# Fitting a nanobody to an RNA-binding S4 domain

The site on this RNA-binding S4 domain-containing protein, from the Terrabacteria group, poses a problem of mixed chemistry. A helix exposes tryptophan and methionine beside a charged lysine, flanked by a polar N-terminal stretch and a proline-rich tail. A binder has to cover the greasy surfaces without leaving polar groups buried and unpaired.

Target: MGTETATIRLDQFLKWMGAAQTGGEAKLYIQDGQVEVSGMVETRRGRQLREGDRVNFAGQVFLVPPLPH

Starting nanobody: QVQLQESGGGLVQAGGSLRLSCAASGRISSDYVMGWFRQAPGKEREFVAAIFWSDGYTNYADSVKGRFTISRDNAKNTVYLQMNSLKPEDTAVYYCAALSLTRVGPSEEYWGQGTQVTVSS

Predicted complex (target, then binder):
């Protein structure tokens, strides 16, 4: 409840980091098993990411930046 | 209820520069990520740049790295896109966008109406 840090959905993260051009494109990559979160394949497009999570896609690693509290 | 208004688009020769502005009205806080997307005729809208409101972390599409710079002025609730070394391939409608990040519940995206950038050869 208290002062929790905000999260970003995996599909939104891919779009706003430029790894996917649209939410629909991100959905396809995720559901096809092409995306890892912190070393584990993630197929849920709505996976909530927190600061410090690592997203691996297409041979690139994207670090989740500081998010608002 | 965030409204975004872009400005600064226009016609420019290849190699030239433009600076886009996006004024946000309504309450903008550290809960928003701001960014620019663009859409060329017959293509899907694509990511250009984002600035995460906390600490100003920035990210760019590979096609614009080194040429475009996103920045913000918190006091004016305004985000900028400085576009240098423009190429005809940069011709598009540029949209300012905001992503509301929340601690609970779904995040929301807000979009401006777009501003045309045309780069002539």
């Amino acid at each position: 409840m208290g002062t929790e840090t905000a999260t970003i959905r995996l599909d939104q993260f891919l779009k706003w980091m430029g790894a996917a051009q649209t939410g629909g494109e991100a959905k396809l990559y995720i559901q096809d098993g092409q995306v890892e979160v912190s070393g584990m394949v993630e197929t849920r497009r709505g996976r909530q990411l927190r600061e410090g999570d690592r997203v691996n896609f297409a041979g690139q690693v994207f670090l989740v930046p500081p998010l608002p509290h | 209820q965030v409204q975004l208004q872009e400005s600064g688009g226009g016609l420019v020769q290849a190699g030239g520069s433009l600076r886009l502005s996006c004024a946000a009205s309504g309450r903008i806080s550290s809960d928003y990520v701001m960014g620019w997307f663009r859409q060329a005729p017959g293509k899907e809208r694509e990511f250009v740049a984002a600035i995460f409101w906390s600490d100003g972390y920035t990210n760019y599409a590979d096609s614009v790295k080194g040429r475009f710079t996103i920045s913000r002025d918190n006091a004016k609730n305004t985000v900028y896109l400085q576009m240098n070394s423009l190429k005809p391939e940069d011709t598009a409608v540029y949209y300012c966008a905001a992503l509301s990040l929340t601690r609970v519940g779904p995040s929301e995206e807000y979009w401006g109406q777009g501003t045309q950038v045309t780069v002539s050869s």

Both chains are numbered sequentially, with no antibody scheme. All structures and outcomes here are computed, and none has been tested by experiment. Each mutant is compared with the template, the best design up to that point, and mutations always refer to the nanobody.

## 1. A97K/R103M

In CDR3, A97 packs on target W16, and R103 on target E4, A6 and H69. The mutant is a far poorer predicted binder, with no reliable pose. Lysine may crowd the tryptophan, though losing arginine beside an acidic residue could also matter.

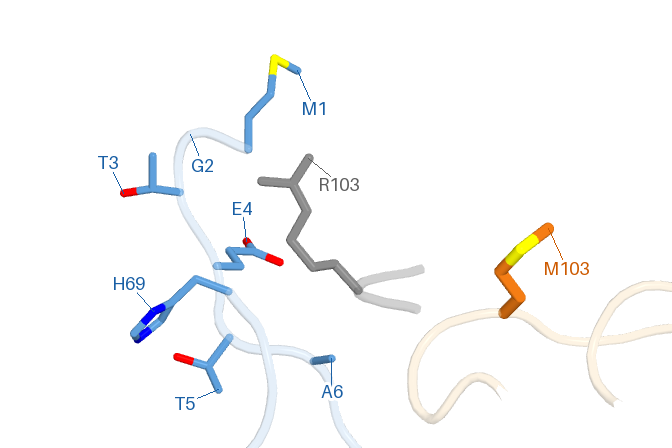
R103M overlaid on the earlier pose near target E4, A6 and H69, with the old side chain gray, the new one orange and target residues blue. Each close-up shows one of several predicted models, with close polar atoms joined by dashes; the text counts only contacts that most of the models share.

## 2. D55L/L99S

D55 in CDR2 grazes target P66, while L99 in CDR3 lies against target I8 and W16. The pair is predicted to impair binding, and the pose becomes uncertain. Serine probably leaves that hydrophobic patch uncovered, but its effect is not isolated.

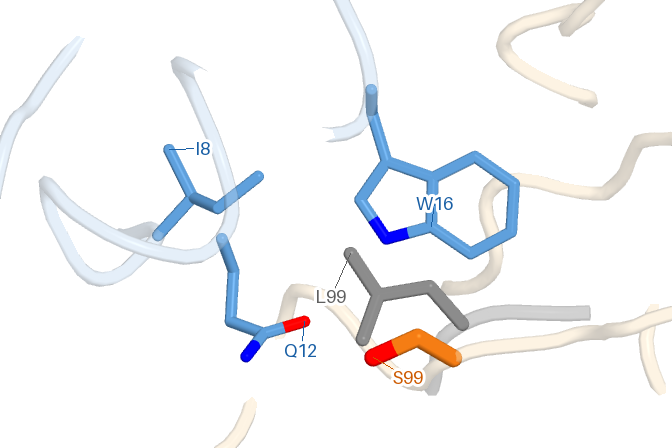
L99S with target I8, Q12 and W16.

## 3. F52Y

F52 in CDR2 rests on target M17 and P65. The predicted effect is negative, and no dependable pose emerges. The only addition is a hydroxyl, which may lack room or a partner in these nonpolar surroundings.

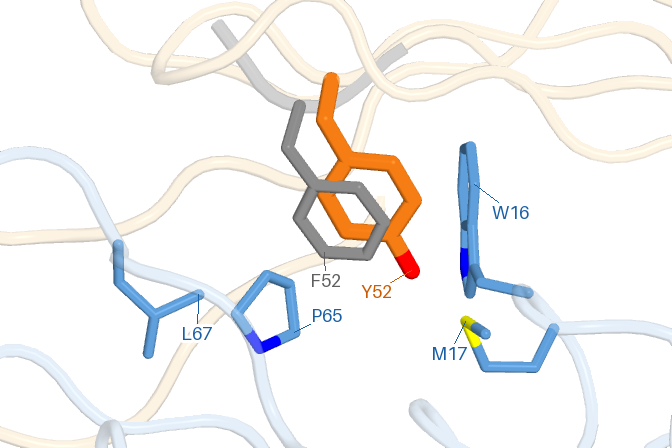
F52Y with target W16, M17, P65 and L67.

## 4. A50F/F52D

A50 in CDR2 touches target W16, and F52 covers target M17 and P65. By the model, this mutant is much less likely to bind and has no settled placement. Crowding at 50 and a buried charge at 52 are both plausible causes.

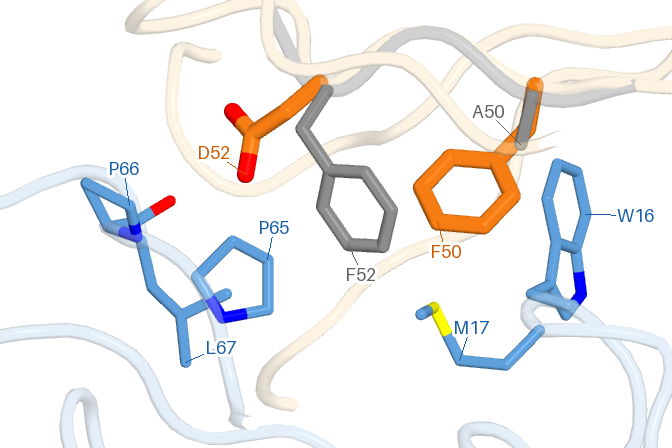
A50F/F52D overlaid on the earlier pose near target W16, M17 and P65.

## 5. G35D/Y57R

G35 in CDR1 skims target W16, and Y57 in CDR2 packs on target M17. The mutations are predicted to destabilize the complex severely, leaving no trustworthy pose. Both bring charge toward hydrophobic side chains, and either could be responsible.

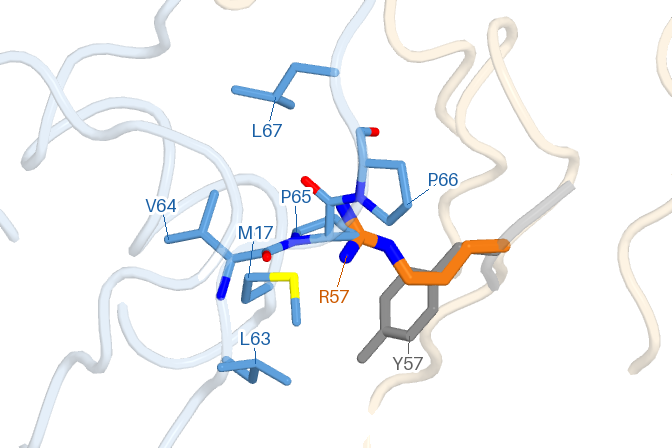
Y57R overlaid on the earlier pose near target M17 and P65.

## 6. S54Y/T102R

S54 in CDR2 hydrogen-bonds to the backbone of target P66, and T102 in CDR3 pairs backbone to backbone with target T7. The mutant is a far better predicted binder and becomes the template.

Y54 spreads over target P66, L67 and P68, while R102 keeps the backbone pairing and adds a backbone hydrogen bond to T7. Binder D55 now packs on P66, though E46 leaves target Q21. An aromatic face suits proline rings, but either mutation could supply the gain.

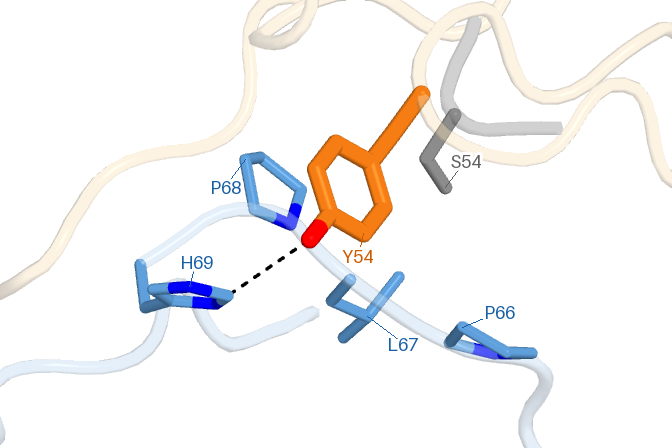
S54Y with target P66, L67, P68 and H69.

## 7. D55P/Y57F

D55 sits against target P66, and Y57 against target M17 and P65. These changes are predicted to impair binding. F57 keeps both partners, but P55 makes no lasting contact, and binder W53 moves onto the tail as Y54 loses target L67 and P68. Proline may be reshaping CDR2.

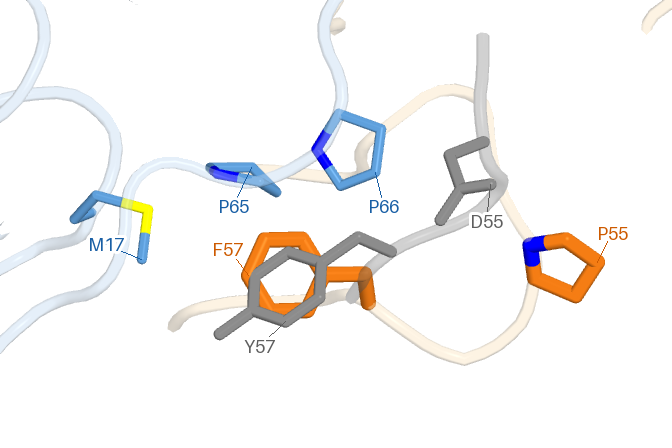
D55P/Y57F with target M17, P65 and P66.

## 8. F52S/Y54D

F52 contacts target M17, P65 and L67, and Y54 covers target P66 through P68. The predicted effect is strongly negative. Neither replacement holds on to the target, and new hydrogen bonds elsewhere do not compensate. Small polar side chains probably cannot replace the rings' packing.

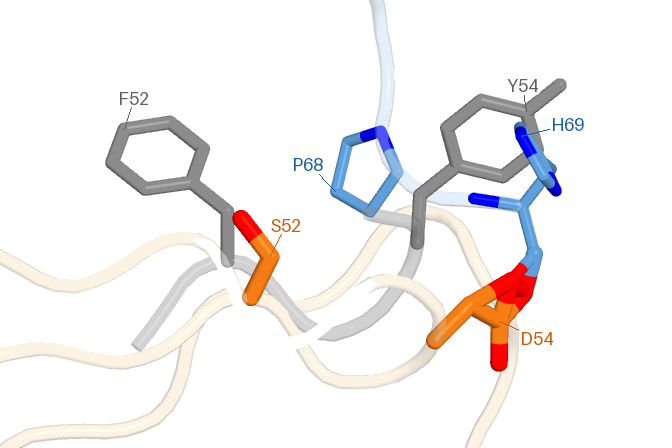
F52S/Y54D near target P68 and H69, with the old binder overlaid on the new pose.

## 9. Y57G/P106I

Y57 leans on target M17 and P65, whereas P106 in CDR3 has no persistent partner. The result is a much poorer predicted binder. Neither new residue makes steady contact, and binder F52 and Y54 both lose target L67. Removing the ring may loosen CDR2, although replacing proline could also disturb CDR3.

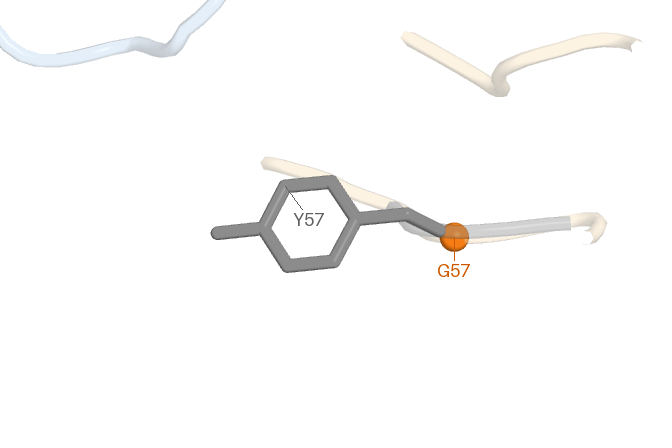
Y57G, with the old binder overlaid on the new pose and no target residue near enough to draw.

## 10. E109W

E109 in CDR3 forms a salt bridge with target K15, and both hydrogen-bonds to and packs on target W16. The mutation is predicted to destabilize the complex greatly, and no convincing pose remains. Tryptophan adds bulk and cannot accept those polar bonds as a carboxylate does, which likely explains the loss.

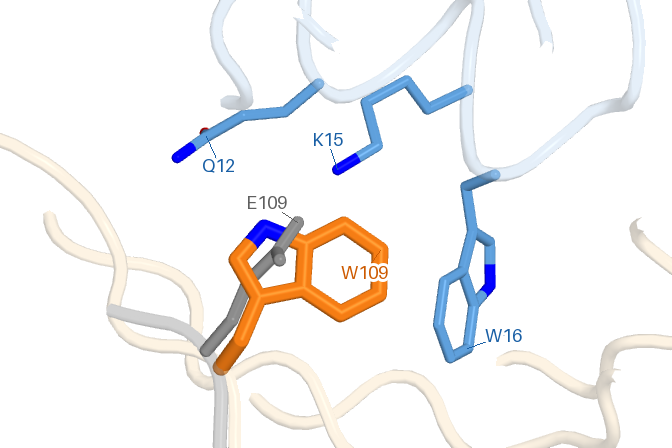
E109W with target Q12, K15 and W16.

## 11. S30D/V33I

In CDR1, S30 brushes target P68 and V33 packs on target W16. The model makes this mutant less likely to bind. Both positions keep their contacts, yet binder F52 loses target L67, and Y54 loses L67 and P68. The local contacts do not explain that shift.

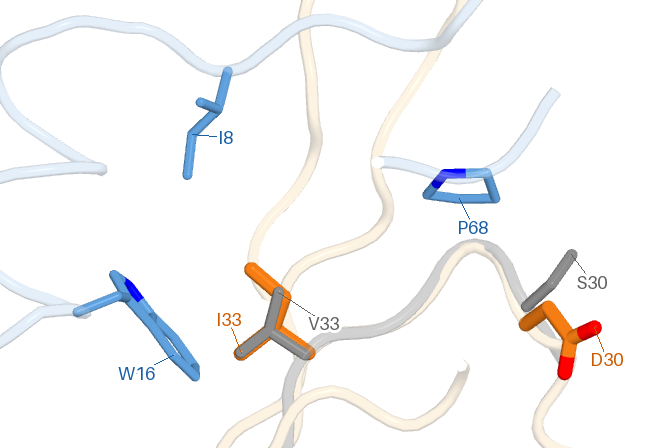
S30D/V33I with target I8, W16 and P68.

## 12. M34L/A98D

M34 in CDR1 and A98 in CDR3 have only glancing contact with target W16. The pair is predicted to impair binding severely, with no clear pose. These positions usually support the nanobody's fold, so the damage may be internal, particularly from the added charge.

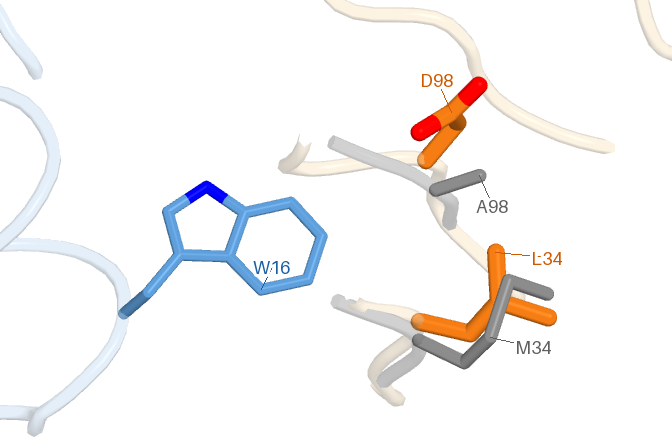
M34L/A98D overlaid on the earlier pose near target W16.

## 13. F52I

F52 bridges target M17, P65 and L67. Isoleucine gives a far poorer predicted binder. It hardly reaches M17, and binder Y54 and D55 lose contacts with the tail. Hydrophobicity alone seems insufficient here without a ring's reach and flat shape.

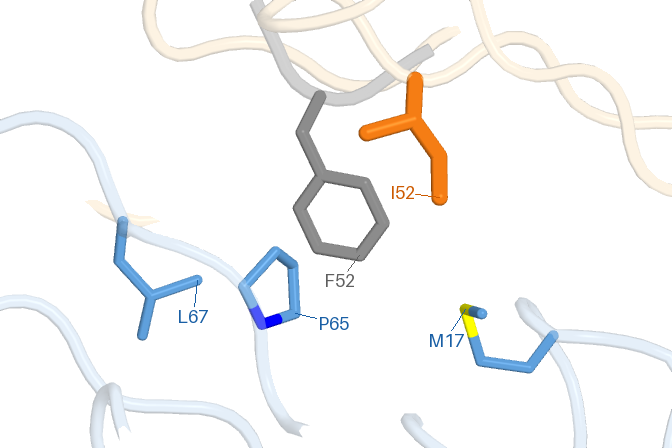
F52I with target M17, P65 and L67.

## 14. S107G

S107 in CDR3 lightly touches target T7 and Q12. The mutation is predicted to improve binding and joins the template. G107 makes a backbone hydrogen bond to Q12, and others appear from binder F47, R103 and G105 to target Q21, T7 and Q48, respectively. Glycine's flexibility may let the loop settle closer.

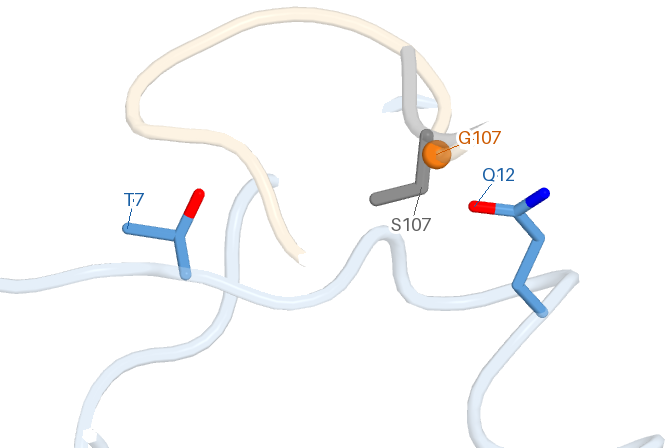
S107G with target T7 and Q12.

## 15. P106D/E109Y

P106 now packs on target R9, while E109 engages target K15 and W16. The predicted effect is strongly negative. D106 gains a salt bridge to R9 and a hydrogen bond to target Q48, and Y109 packs on Q12 and W16. However, the K15 bridge disappears, as do the recent backbone bonds from binder F47, R103 and G105. Together with E109W, this suggests that a ring cannot replace the acid.

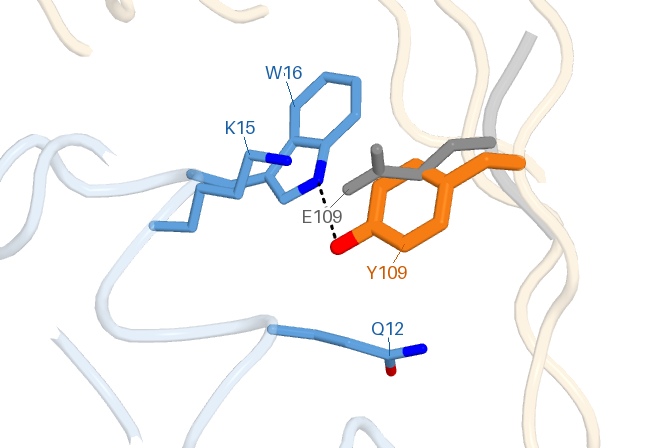
E109Y with target Q12, K15 and W16.

## 16. V104G

V104 in CDR3 only grazes target T7 and Q48. The mutant is much less likely to bind, by the model. Glycine grazes the same residues, but binder R103 and G105 lose their backbone bonds, and D55 leaves target P66. Valine may restrain the loop in a useful shape.

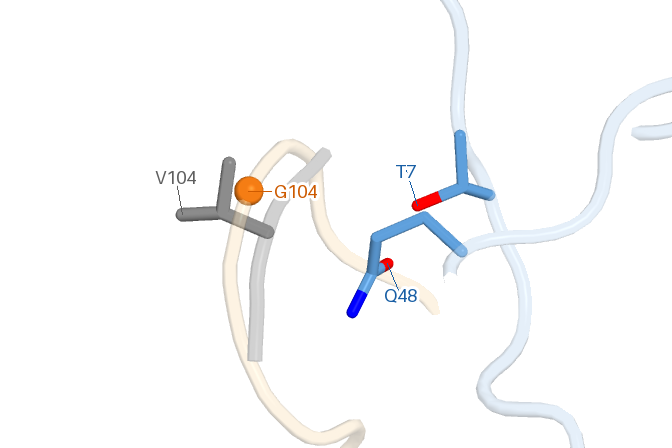
V104G with target T7 and Q48.

## 17. L99M

L99 nestles against target I8, Q12 and W16. Methionine is predicted to destabilize the complex. It keeps those partners, but binder E109 stops packing on W16 and F47 loses its bond to target Q21. Leucine's branched shape may fit more snugly.

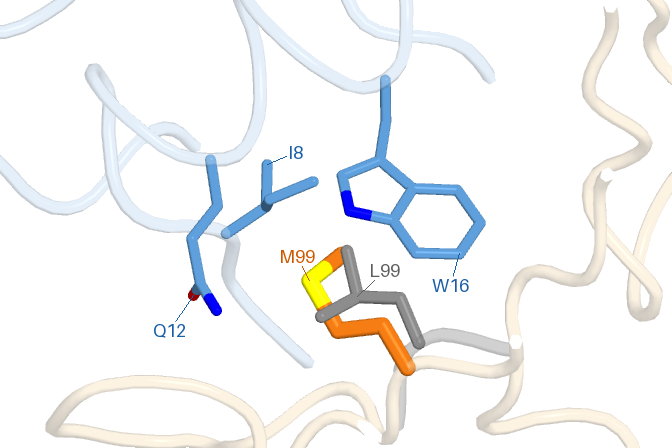
L99M with target I8, Q12 and W16.

## 18. F52W/D55S

F52 packs on target M17, P65 and L67, and D55 on target P66. The pair is predicted to stabilize the complex and is kept.

W52 retains those partners and extends to target I8 and F13, while S55 stays on P66. Binder N59 shifts its hydrogen bond from the backbone of target M17 to that of W16, and G105 loses target Q48. The larger ring plausibly fills the hydrophobic cleft better, though serine may contribute.

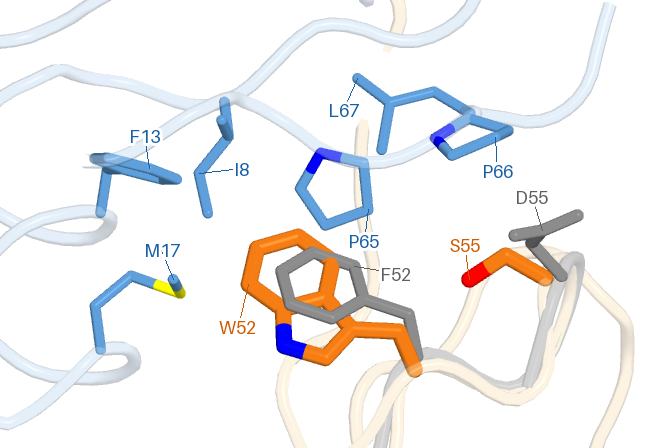
F52W/D55S with target I8, F13, M17, P65, P66 and L67.

## What the predictions favor

The best design carries F52W/S54Y/D55S/T102R/S107G. It is a far better predicted binder than the start, with a confidently modelled interface.

Final nanobody: QVQLQESGGGLVQAGGSLRLSCAASGRISSDYVMGWFRQAPGKEREFVAAIWWYSGYTNYADSVKGRFTISRDNAKNTVYLQMNSLKPEDTAVYYCAALSLRRVGPGEEYWGQGTQVTVSS

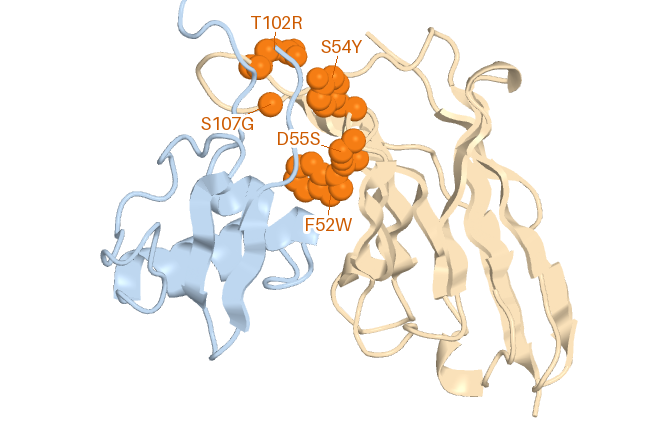
The final complex, with the target pale blue, the binder pale orange and the mutated side chains as orange spheres.

The predictions favor a close hydrophobic fit around target W16, supplied by binder V33, F37, F47, A97 and L99, with leucine preferred to methionine at 99. Binder position 109 favors an acid that pairs with target K15 and W16.

Toward target M17 and the tail, CDR2 does best with aromatics: tryptophan at 52, and tyrosine at 54 and 57. The gains at 52 and 54 each came with a second mutation, so their individual shares are uncertain. CDR3 favors backbone bonds from 102 and 103 to target T7, with valine at 104 and glycine at 107.

The predictions argue against tyrosine, isoleucine or small polar residues at 52, and against aromatics at 109. Added charge or bulk near target W16 also looks risky, although that evidence comes from paired mutations. Even a residue with little target contact, such as V104, can be costly to change.